Interviewer: What is the target, and where does the binder sit?

Designer: The target is Ribonuclease T2, an RNA-cleaving enzyme. Its site spans helices, strands and loops, mixing charged and aromatic side chains. All structures and outcomes here are computed predictions, not measurements.

Interviewer: The target sequence is: MRPFRKSLLILMLAAAVVGGGQSRATAGETYVLAVSWQPAFCETRPEKPECASQTDERFDASNFTLHGLWPQPRSNVYCGVEADLQAIDRAGGWEDLPAPDLTAETRVALDRAMPGAMSFLDRHEWVKHGTCHAVSAEVYFSDSLRLLSELNASSVRTAFSAGIGRVLSAQTIRERFDEAFGPGAGRRVEVICRRVGIRRLIVELKISLAGPIAPDRGLRALFEQAPVAPAGCAAGIVDRVGTGLSDPSSTPVSPTQ

The starting minibinder, 63 residues long, is: MSEKKYLGEYKGKIYEISEDTSEEEVDRILKEARRRYIEADSNGDDTSALEKILDGLFYYYPI

Here is the predicted structure of the unmutated complex.
């Protein structure tokens, strides 16, 4: 690749700016942060090991969990990824993908916050999406976990945990985002529902963000220039653990001995 | 009524889903699309339509 010399900086001070003009940050890359309400998700996929093992005491019983952080647009995938790995990922062979290279601290945090890692969701999310965000899986998952943690510390999570068993409207969810992260944040949230029998369950939130993503930029900053999200469903039930298991007379328990 | 998400078309079959698509049907669509992808890839056929369908399935539905 031929290096270009930087264009000669031509100082065109033809117009004097009297005020201290605030340089407005140019909108960087855009992202979708997808977070799951795992009890509802597990009604749709009860056979997955992360769902068969779910308990009332696990992090995902009352907190949002990480699905993925997705650089946009949707075609922005598999950056620098070999064709064979892409084919493995698309065919669903996630256990055959390389494990993401993580510190022990990040691995522990990810396993707690992303139950889908039990079925290799972390390998899929890294190879497809993380490679388009960061040079390392450590940075990608650290960024994702930091944003998830901010959401879970907010009144949005409190509305979900206090609302377990009841219907929560998209309007209420969006209002809680506005309260937590500033006016307009709620317009960046798509509420994803699935119908299970006669019940409509909230399974996921897709959160539209505009970067750059950095340790000193929280969700409030990332909402400011984010594109408006699709409307999503109007309301759904905030599910509790155990309503989707194949044997309602038993609940998964942690090994106690 | 829930909005249908168009995923793509492959060999005359239209793939689409909505929040009303049953879990069994989503699973059936996913397994079929993966099977067809594996067949097309092994035959040296163009896989681009199936890639879009699978990418859309993963985008719109938690897995």
């Amino acid at each position: 690749m031929r290096p270009f010399r930087k264009s000669l900086l031509i100082l065109m001070l033809a117009a004097a700016v009297v005020g201290g003009g605030q340089s407005r940050a140019t909108a960087g890359e855009t992202y979708v942060l997808a977070v799951s309400w795992q009890p509802a998700f597990c009604e749709t996929r009860p056979e997955k090991p992360e769902c068969a093992s779910q308990t009332d005491e696990r992090f995902d019983a009352s907190n949002f969990t990480l699905h993925g952080l997705w650089p946009q647009p949707r075609s922005n995938v598999y950056c620098g990824v070999e064709a064979d790995l892409q084919a493995i990922d698309r065919a669903g062979g996630w256990e055959d993908l390389p494990a993401p290279d993580l510190t022990a601290e990040t691995r522990v945090a990810l396993d707690r916050a992303m139950p889908g890692a039990m079925s290799f969701l972390d390998r899929h999310e890294w190879v497809k999406h993380g490679t388009c965000h960061a040079v390392s899986a450590e940075v990608y998952f650290s960024d994702s976990l930091r944003l998830l943690s901010e959401l879970n510390a907010s009144s949005v999570r409190t509305a979900f945990s206090a609302g377990i068993g009841r219907v929560l409207s998209a309007q209420t969810i969006r209002e809680r985002f506005d309260e937590a992260f500033g006016p307009g944040a709620g317009r960046r949230v798509e509420v994803i529902c699935r119908r299970v029998g006669i019940r409509r369950l909230i399974v996921e939130l897709k959160i539209s963000l505009a970067g750059p993503i950095a340790p000193d930029r929280g969700l409030r900053a990332l909402f400011e220039q984010a594109p408006v999200a699709p409307a999503g469903c109007a309301a759904g039930i905030v599910d509790r653990v155990g309503t989707g298991l194949s044997d309602p007379s038993s609940t998964p328990v942690s090994p106690t001995q | 009524m829930s909005e249908k998400k168009y995923l793509g078309e492959y060999k005359g079959k239209i793939y689409e889903i909505s929040e009303d698509t049953s879990e069994e049907e989503v699973d059936r669509i996913l397994k079929e699309a993966r099977r067809r992808y594996i067949e097309a890839d092994s035959n040296g056929d163009d896989t681009s339509a199936l890639e879009k369908i699978l990418d859309g399935l993963f985008y719109y539905y938690p897995i």

What does the binder substitution R34S do?

Designer: Arg34, in the binder's first helix, rests against target Ala91 and Gly92. The variant scores far below the start, which remains our reference, meaning the best design so far. No reliable binding pose emerges; serine may be too short to reach that patch.

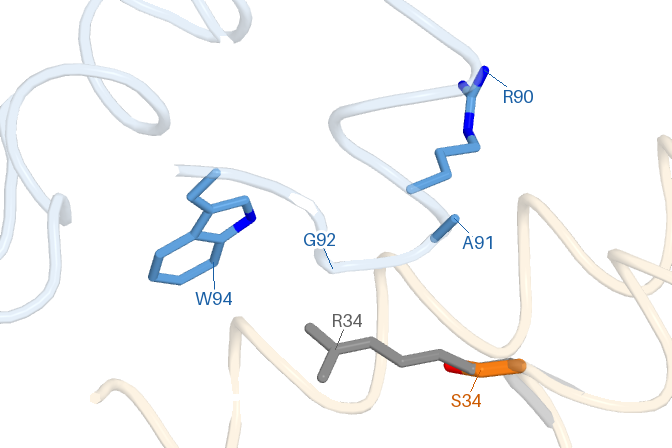
R34S overlaid on the reference pose, with the old side chain gray, the new one orange, and target residues including Ala91 and Gly92 blue. The close-ups each come from a single predicted structure, whose polar contacts are dashed; only those that persist from model to model count as bonds in the text.

Interviewer: What about E19G?

Designer: Binder loop residue Glu19 touches target Cys193, forms a salt bridge with Arg200 and pairs its backbone with that of Arg195. Glycine is predicted to diminish binding sharply. The binder's placement becomes uncertain, plausibly because the charge pair is gone and the loop is more flexible.

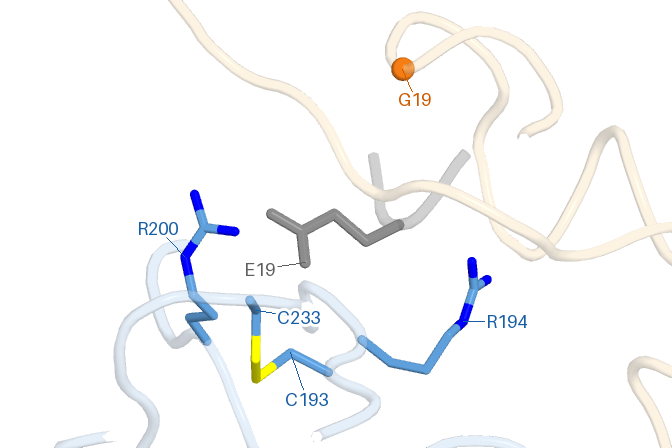
E19G overlaid on the reference pose, near target Cys193 and Arg200.

Interviewer: And R34Y?

Designer: This replaces the arginine lying against target Ala91 and Gly92, and is predicted to be very damaging. There is no dependable pose to inspect, but bulk alone seems not to replace arginine.

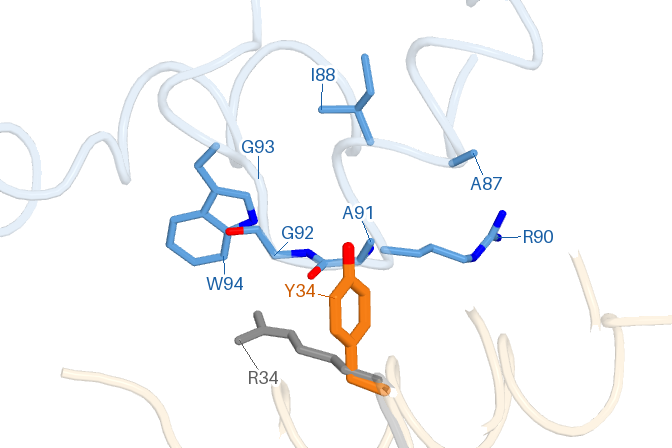
R34Y overlaid on the reference pose, near target Ala91, Gly92 and Trp94.

Interviewer: How does P62R fare?

Designer: Pro62, in the binder's tail, contacts target Phe41 and Glu204. The variant scores far above the start and becomes the reference. Arg62 hydrogen-bonds to target Ser36 and Gln38 and lies against Phe41 and His67, while binder Phe58 gains contact with target His124. Arginine's long side chain probably reaches polar partners that proline cannot.

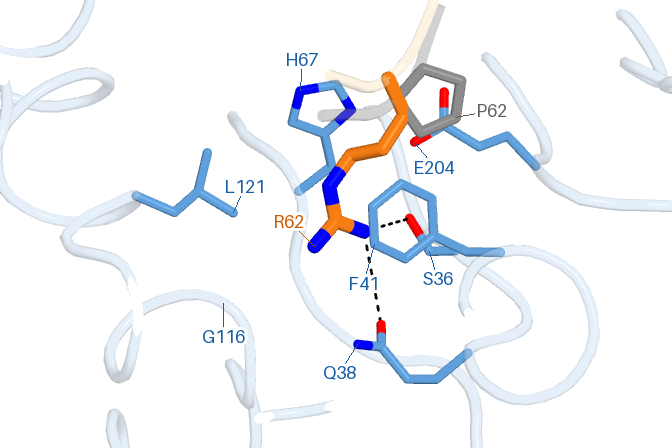
P62R among target Ser36, Gln38, Phe41 and His67.

Interviewer: What happens with Y61F?

Designer: Tyr61, also in the tail, leans on target Arg194. Phenylalanine scores below the reference. Its ring still meets Arg194, so the contacts do not explain the preference for tyrosine's hydroxyl.

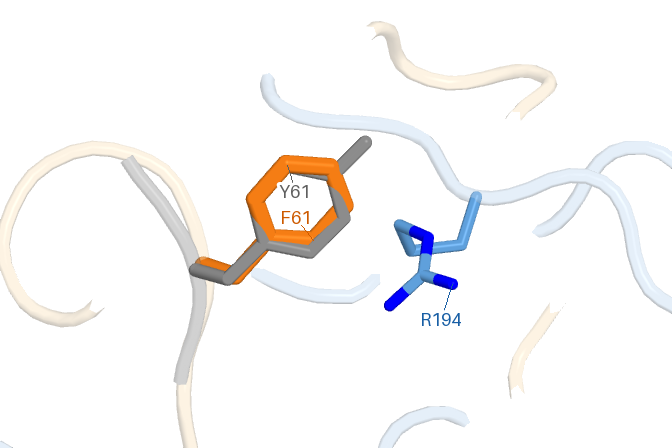
Y61F beside target Arg194.

Interviewer: And R62G?

Designer: This removes the side chain bonded to target Ser36 and Gln38. A large loss of binding is predicted, with no trustworthy pose. Glycine presumably gives up those bonds and loosens the tail.

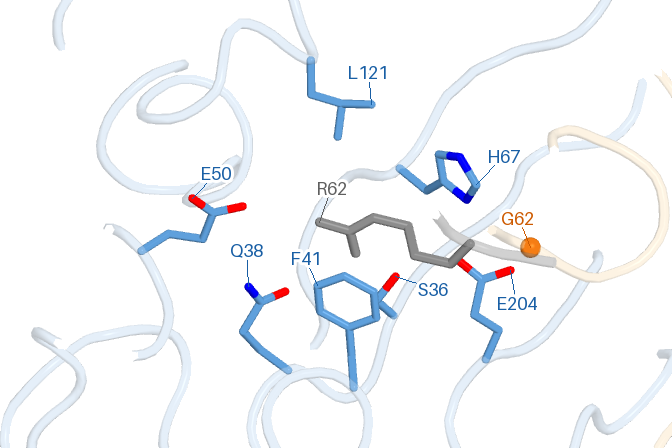
R62G overlaid on the reference pose, near target Ser36, Gln38 and Phe41.

Interviewer: What about R62E?

Designer: The same arginine, which also touches target Phe41 and His67, becomes an acid. The variant scores far below the reference. The binder shifts, and Glu62 only grazes His67. A negative charge may be unwelcome near target Glu50 and Glu204.

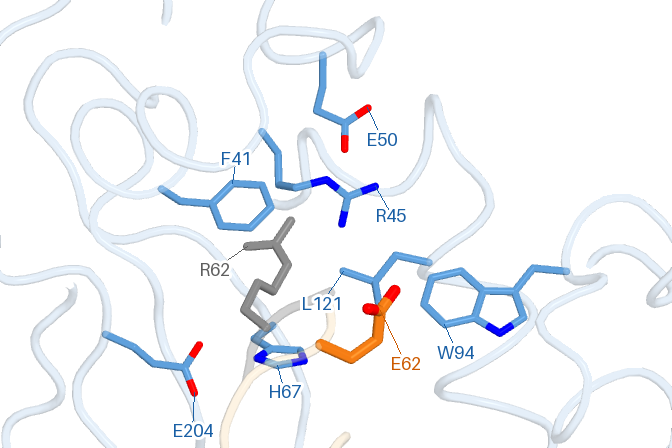
R62E with target Glu50, His67 and Glu204.

Interviewer: What does Y60D do?

Designer: Tyr60, in the binder's second helix, lies against target Arg74 and hydrogen-bonds to it. Aspartate is predicted to be highly damaging. The binder adopts another pose, where Asp60 bonds to target His124 and pairs with Lys128. The tyrosine likely helps hold the original arrangement.

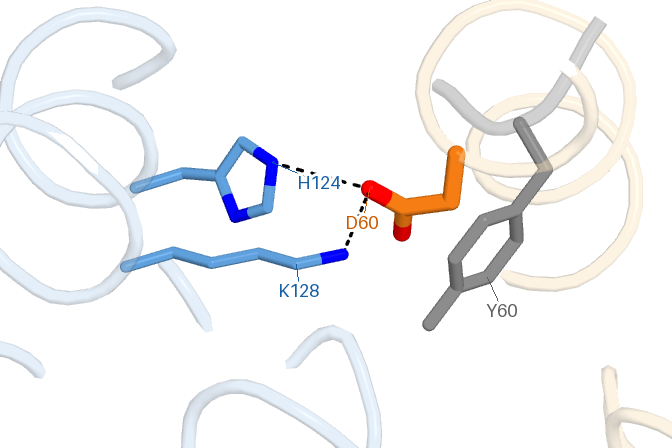
Y60D near target His124 and Lys128, with the old binder overlaid on the new pose.

Interviewer: How about E23Q?

Designer: Glu23, at the start of the binder's first helix, touches target Thr44 and, in this reference, forms a salt bridge with Arg194. Glutamine is predicted to be tolerated, scoring about level, and is not carried forward. It keeps the Thr44 contact and bonds to that residue's backbone, while binder Ile63 picks up target Trp94. The salt bridge appears dispensable.

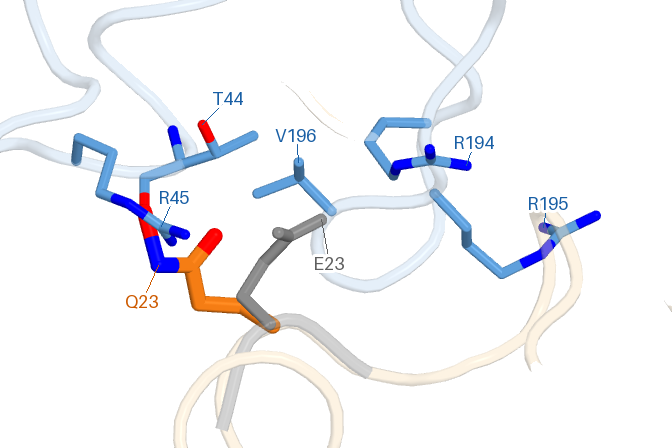
E23Q near target Thr44 and Arg194.

Interviewer: And D41F?

Designer: Asp41, in the binder's first helix, only brushes target Ala87. The variant scores far below the reference. The binder docks differently, with the new ring against target Phe59, Ala113, Leu145, Leu148 and Ser149. An exposed hydrophobic group may favor a competing patch.

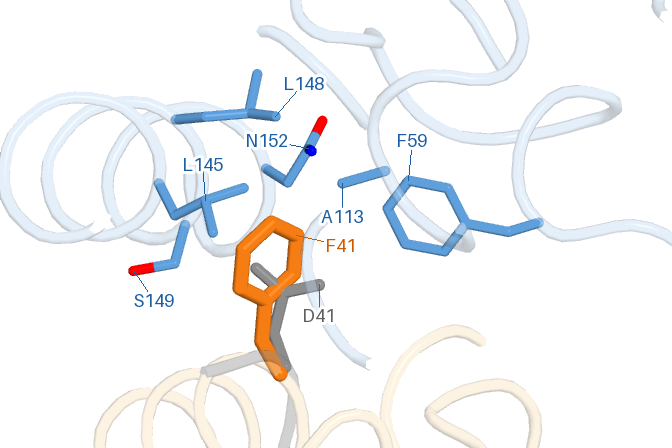
D41F near target Phe59, Leu145 and Leu148, with the old binder overlaid on the new pose.

Interviewer: What comes of D55Y?

Designer: Asp55, in the binder's second helix, forms salt bridges with target Arg90 and Lys128. Tyrosine is predicted to diminish binding greatly. No convincing pose results, probably because a bulky neutral ring cannot replace those charge pairs.

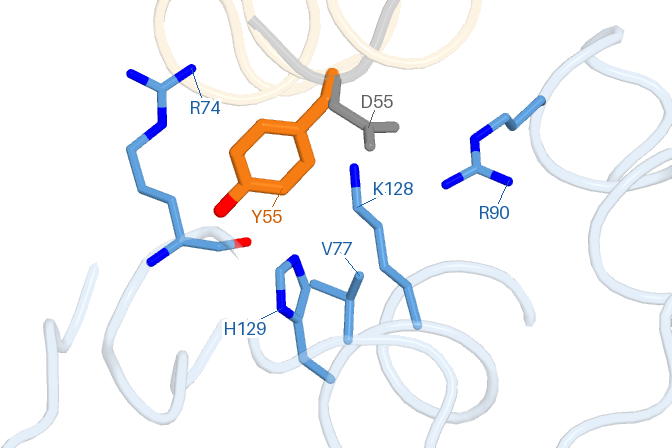
D55Y overlaid on the reference pose, near target Arg90 and Lys128.

Interviewer: And Y59M?

Designer: Tyr59, a turn further along, nestles against target Trp70 and Arg74, and its backbone bonds to Lys206. Methionine scores far below the reference, although it keeps those contacts. Binder Tyr60 loses its hydrogen bond to target Arg74, while binder Lys5 and Thr21 gain links to target Glu190 and Arg194, respectively. A flat ring may fit here and support its neighbor better than a flexible chain.

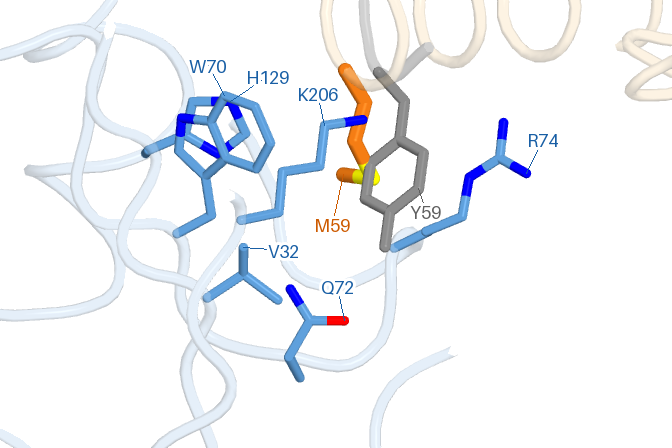
Y59M with target Trp70, Arg74 and Lys206.

Interviewer: What does E23P do?

Designer: It replaces the glutamate contacting target Thr44 and Arg194. Proline is predicted to boost binding, making P62R+E23P the reference. Pro23 still touches Thr44, and binder Ile63 gains target Trp94. Glutamine brings that contact too without benefit, so the likelier explanation is that proline steadies the start of the helix.

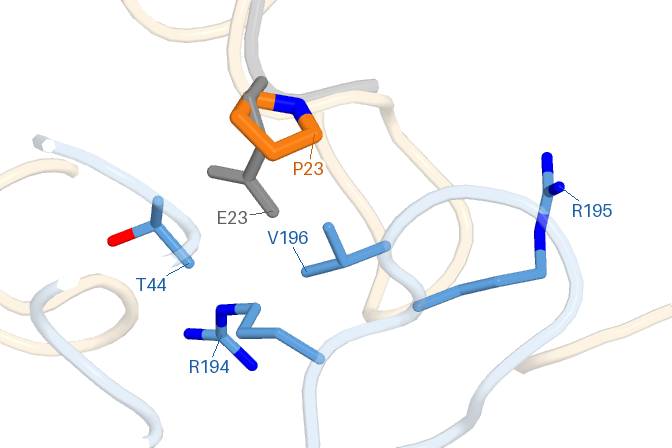
E23P near target Thr44 and Arg194.

Interviewer: How does R62N compare?

Designer: Binder Arg62 here bonds to target Ser36 and Gln38 and touches Phe41, His67 and Glu204. Asparagine scores below the reference. It retains Ser36, Phe41 and His67 but misses Gln38 and Glu204, and binder Phe58 replaces Ile63 against target Trp94. The shorter, neutral side chain seems to do only part of arginine's job.

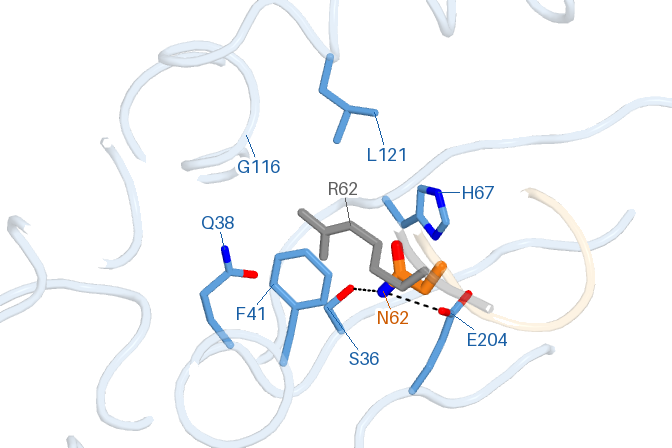
R62N among target Ser36, Gln38, Phe41 and His67.

Interviewer: What about F58D?

Designer: Phe58, in the binder's second helix, sits against target His124. Aspartate is predicted to be advantageous, so the reference becomes P62R+E23P+F58D. Asp58 hydrogen-bonds to His124 and forms a salt bridge with target Lys128. These gains apparently outweigh the nearby negative charge of target Glu125 and the lost contact between binder Arg62 and target Glu204.

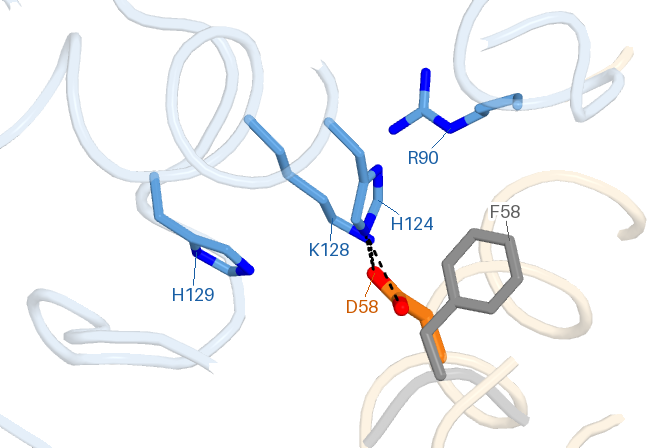
F58D beside target His124 and Lys128.

Interviewer: And R34L?

Designer: Binder Arg34 still covers target Ala91 and Gly92. Leucine scores far below the reference, leaving the pose unresolved. With small, aromatic and aliphatic replacements all faring poorly, arginine's reach or charge probably matters, though the contacts do not say which.

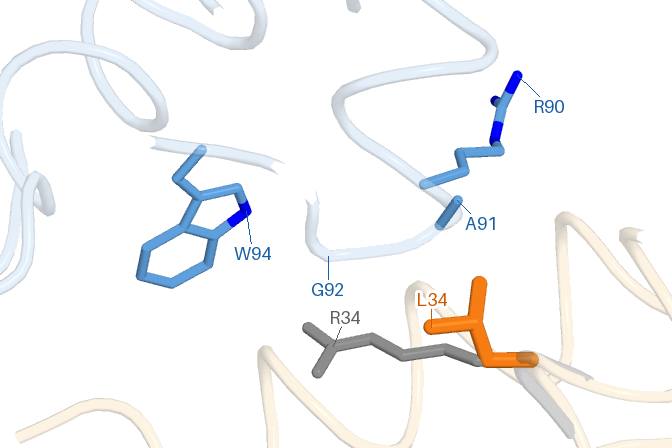
R34L overlaid on the reference pose, near target Ala91 and Gly92.

Interviewer: What happens with E51D?

Designer: Glu51, in the binder's second helix, lies against target Arg90 in a salt bridge. Aspartate is predicted to be tolerated, with essentially no change, and the reference stands. Both the packing and the bridge persist, suggesting that either acid can reach.

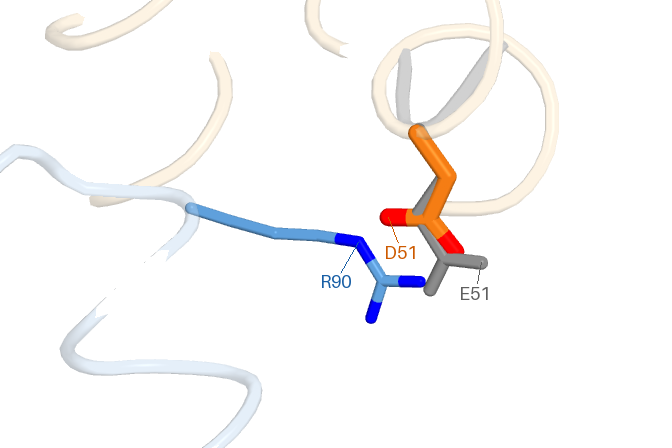
E51D beside target Arg90.

Interviewer: Which design is best overall?

Designer: E23P+F58D+P62R, which scores far above the start and has a confidently predicted interface. Its sequence is: MSEKKYLGEYKGKIYEISEDTSPEEVDRILKEARRRYIEADSNGDDTSALEKILDGLDYYYRI

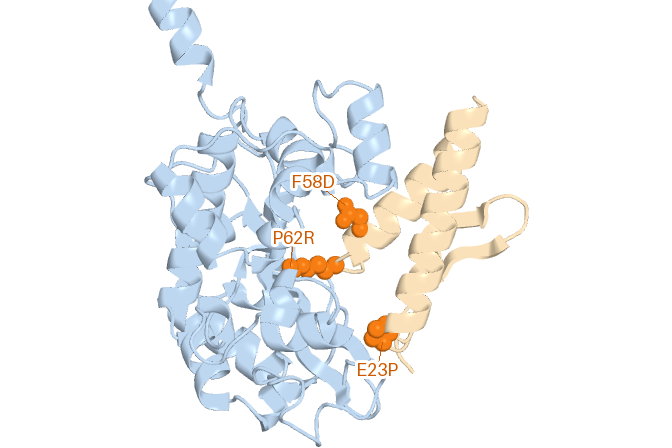
The final complex, with the target pale blue, the binder pale orange and the side chains of E23P+F58D+P62R as orange spheres.

Interviewer: So what does this target want from a binder?

Designer: The predictions favor arginine at binder position 62, reaching target Ser36 and Gln38, and at 34, covering target Ala91 and Gly92. They favor acids facing the target's basic residues: binder Glu19 toward Arg200, Asp55 toward Arg90 and Lys128, Asp58 toward Lys128, and either acid at 51 toward Arg90. Tyrosines are preferred at binder positions 59 to 61, against target Trp70, Arg74 and Arg194, and proline suits the helix start at 23.

In the binder, the predictions argue against glycine at 19, a short or acidic residue at 62, and serine, tyrosine or leucine at 34. They also disfavor trading away those tyrosines, or replacing Asp41 or Asp55 with an aromatic ring.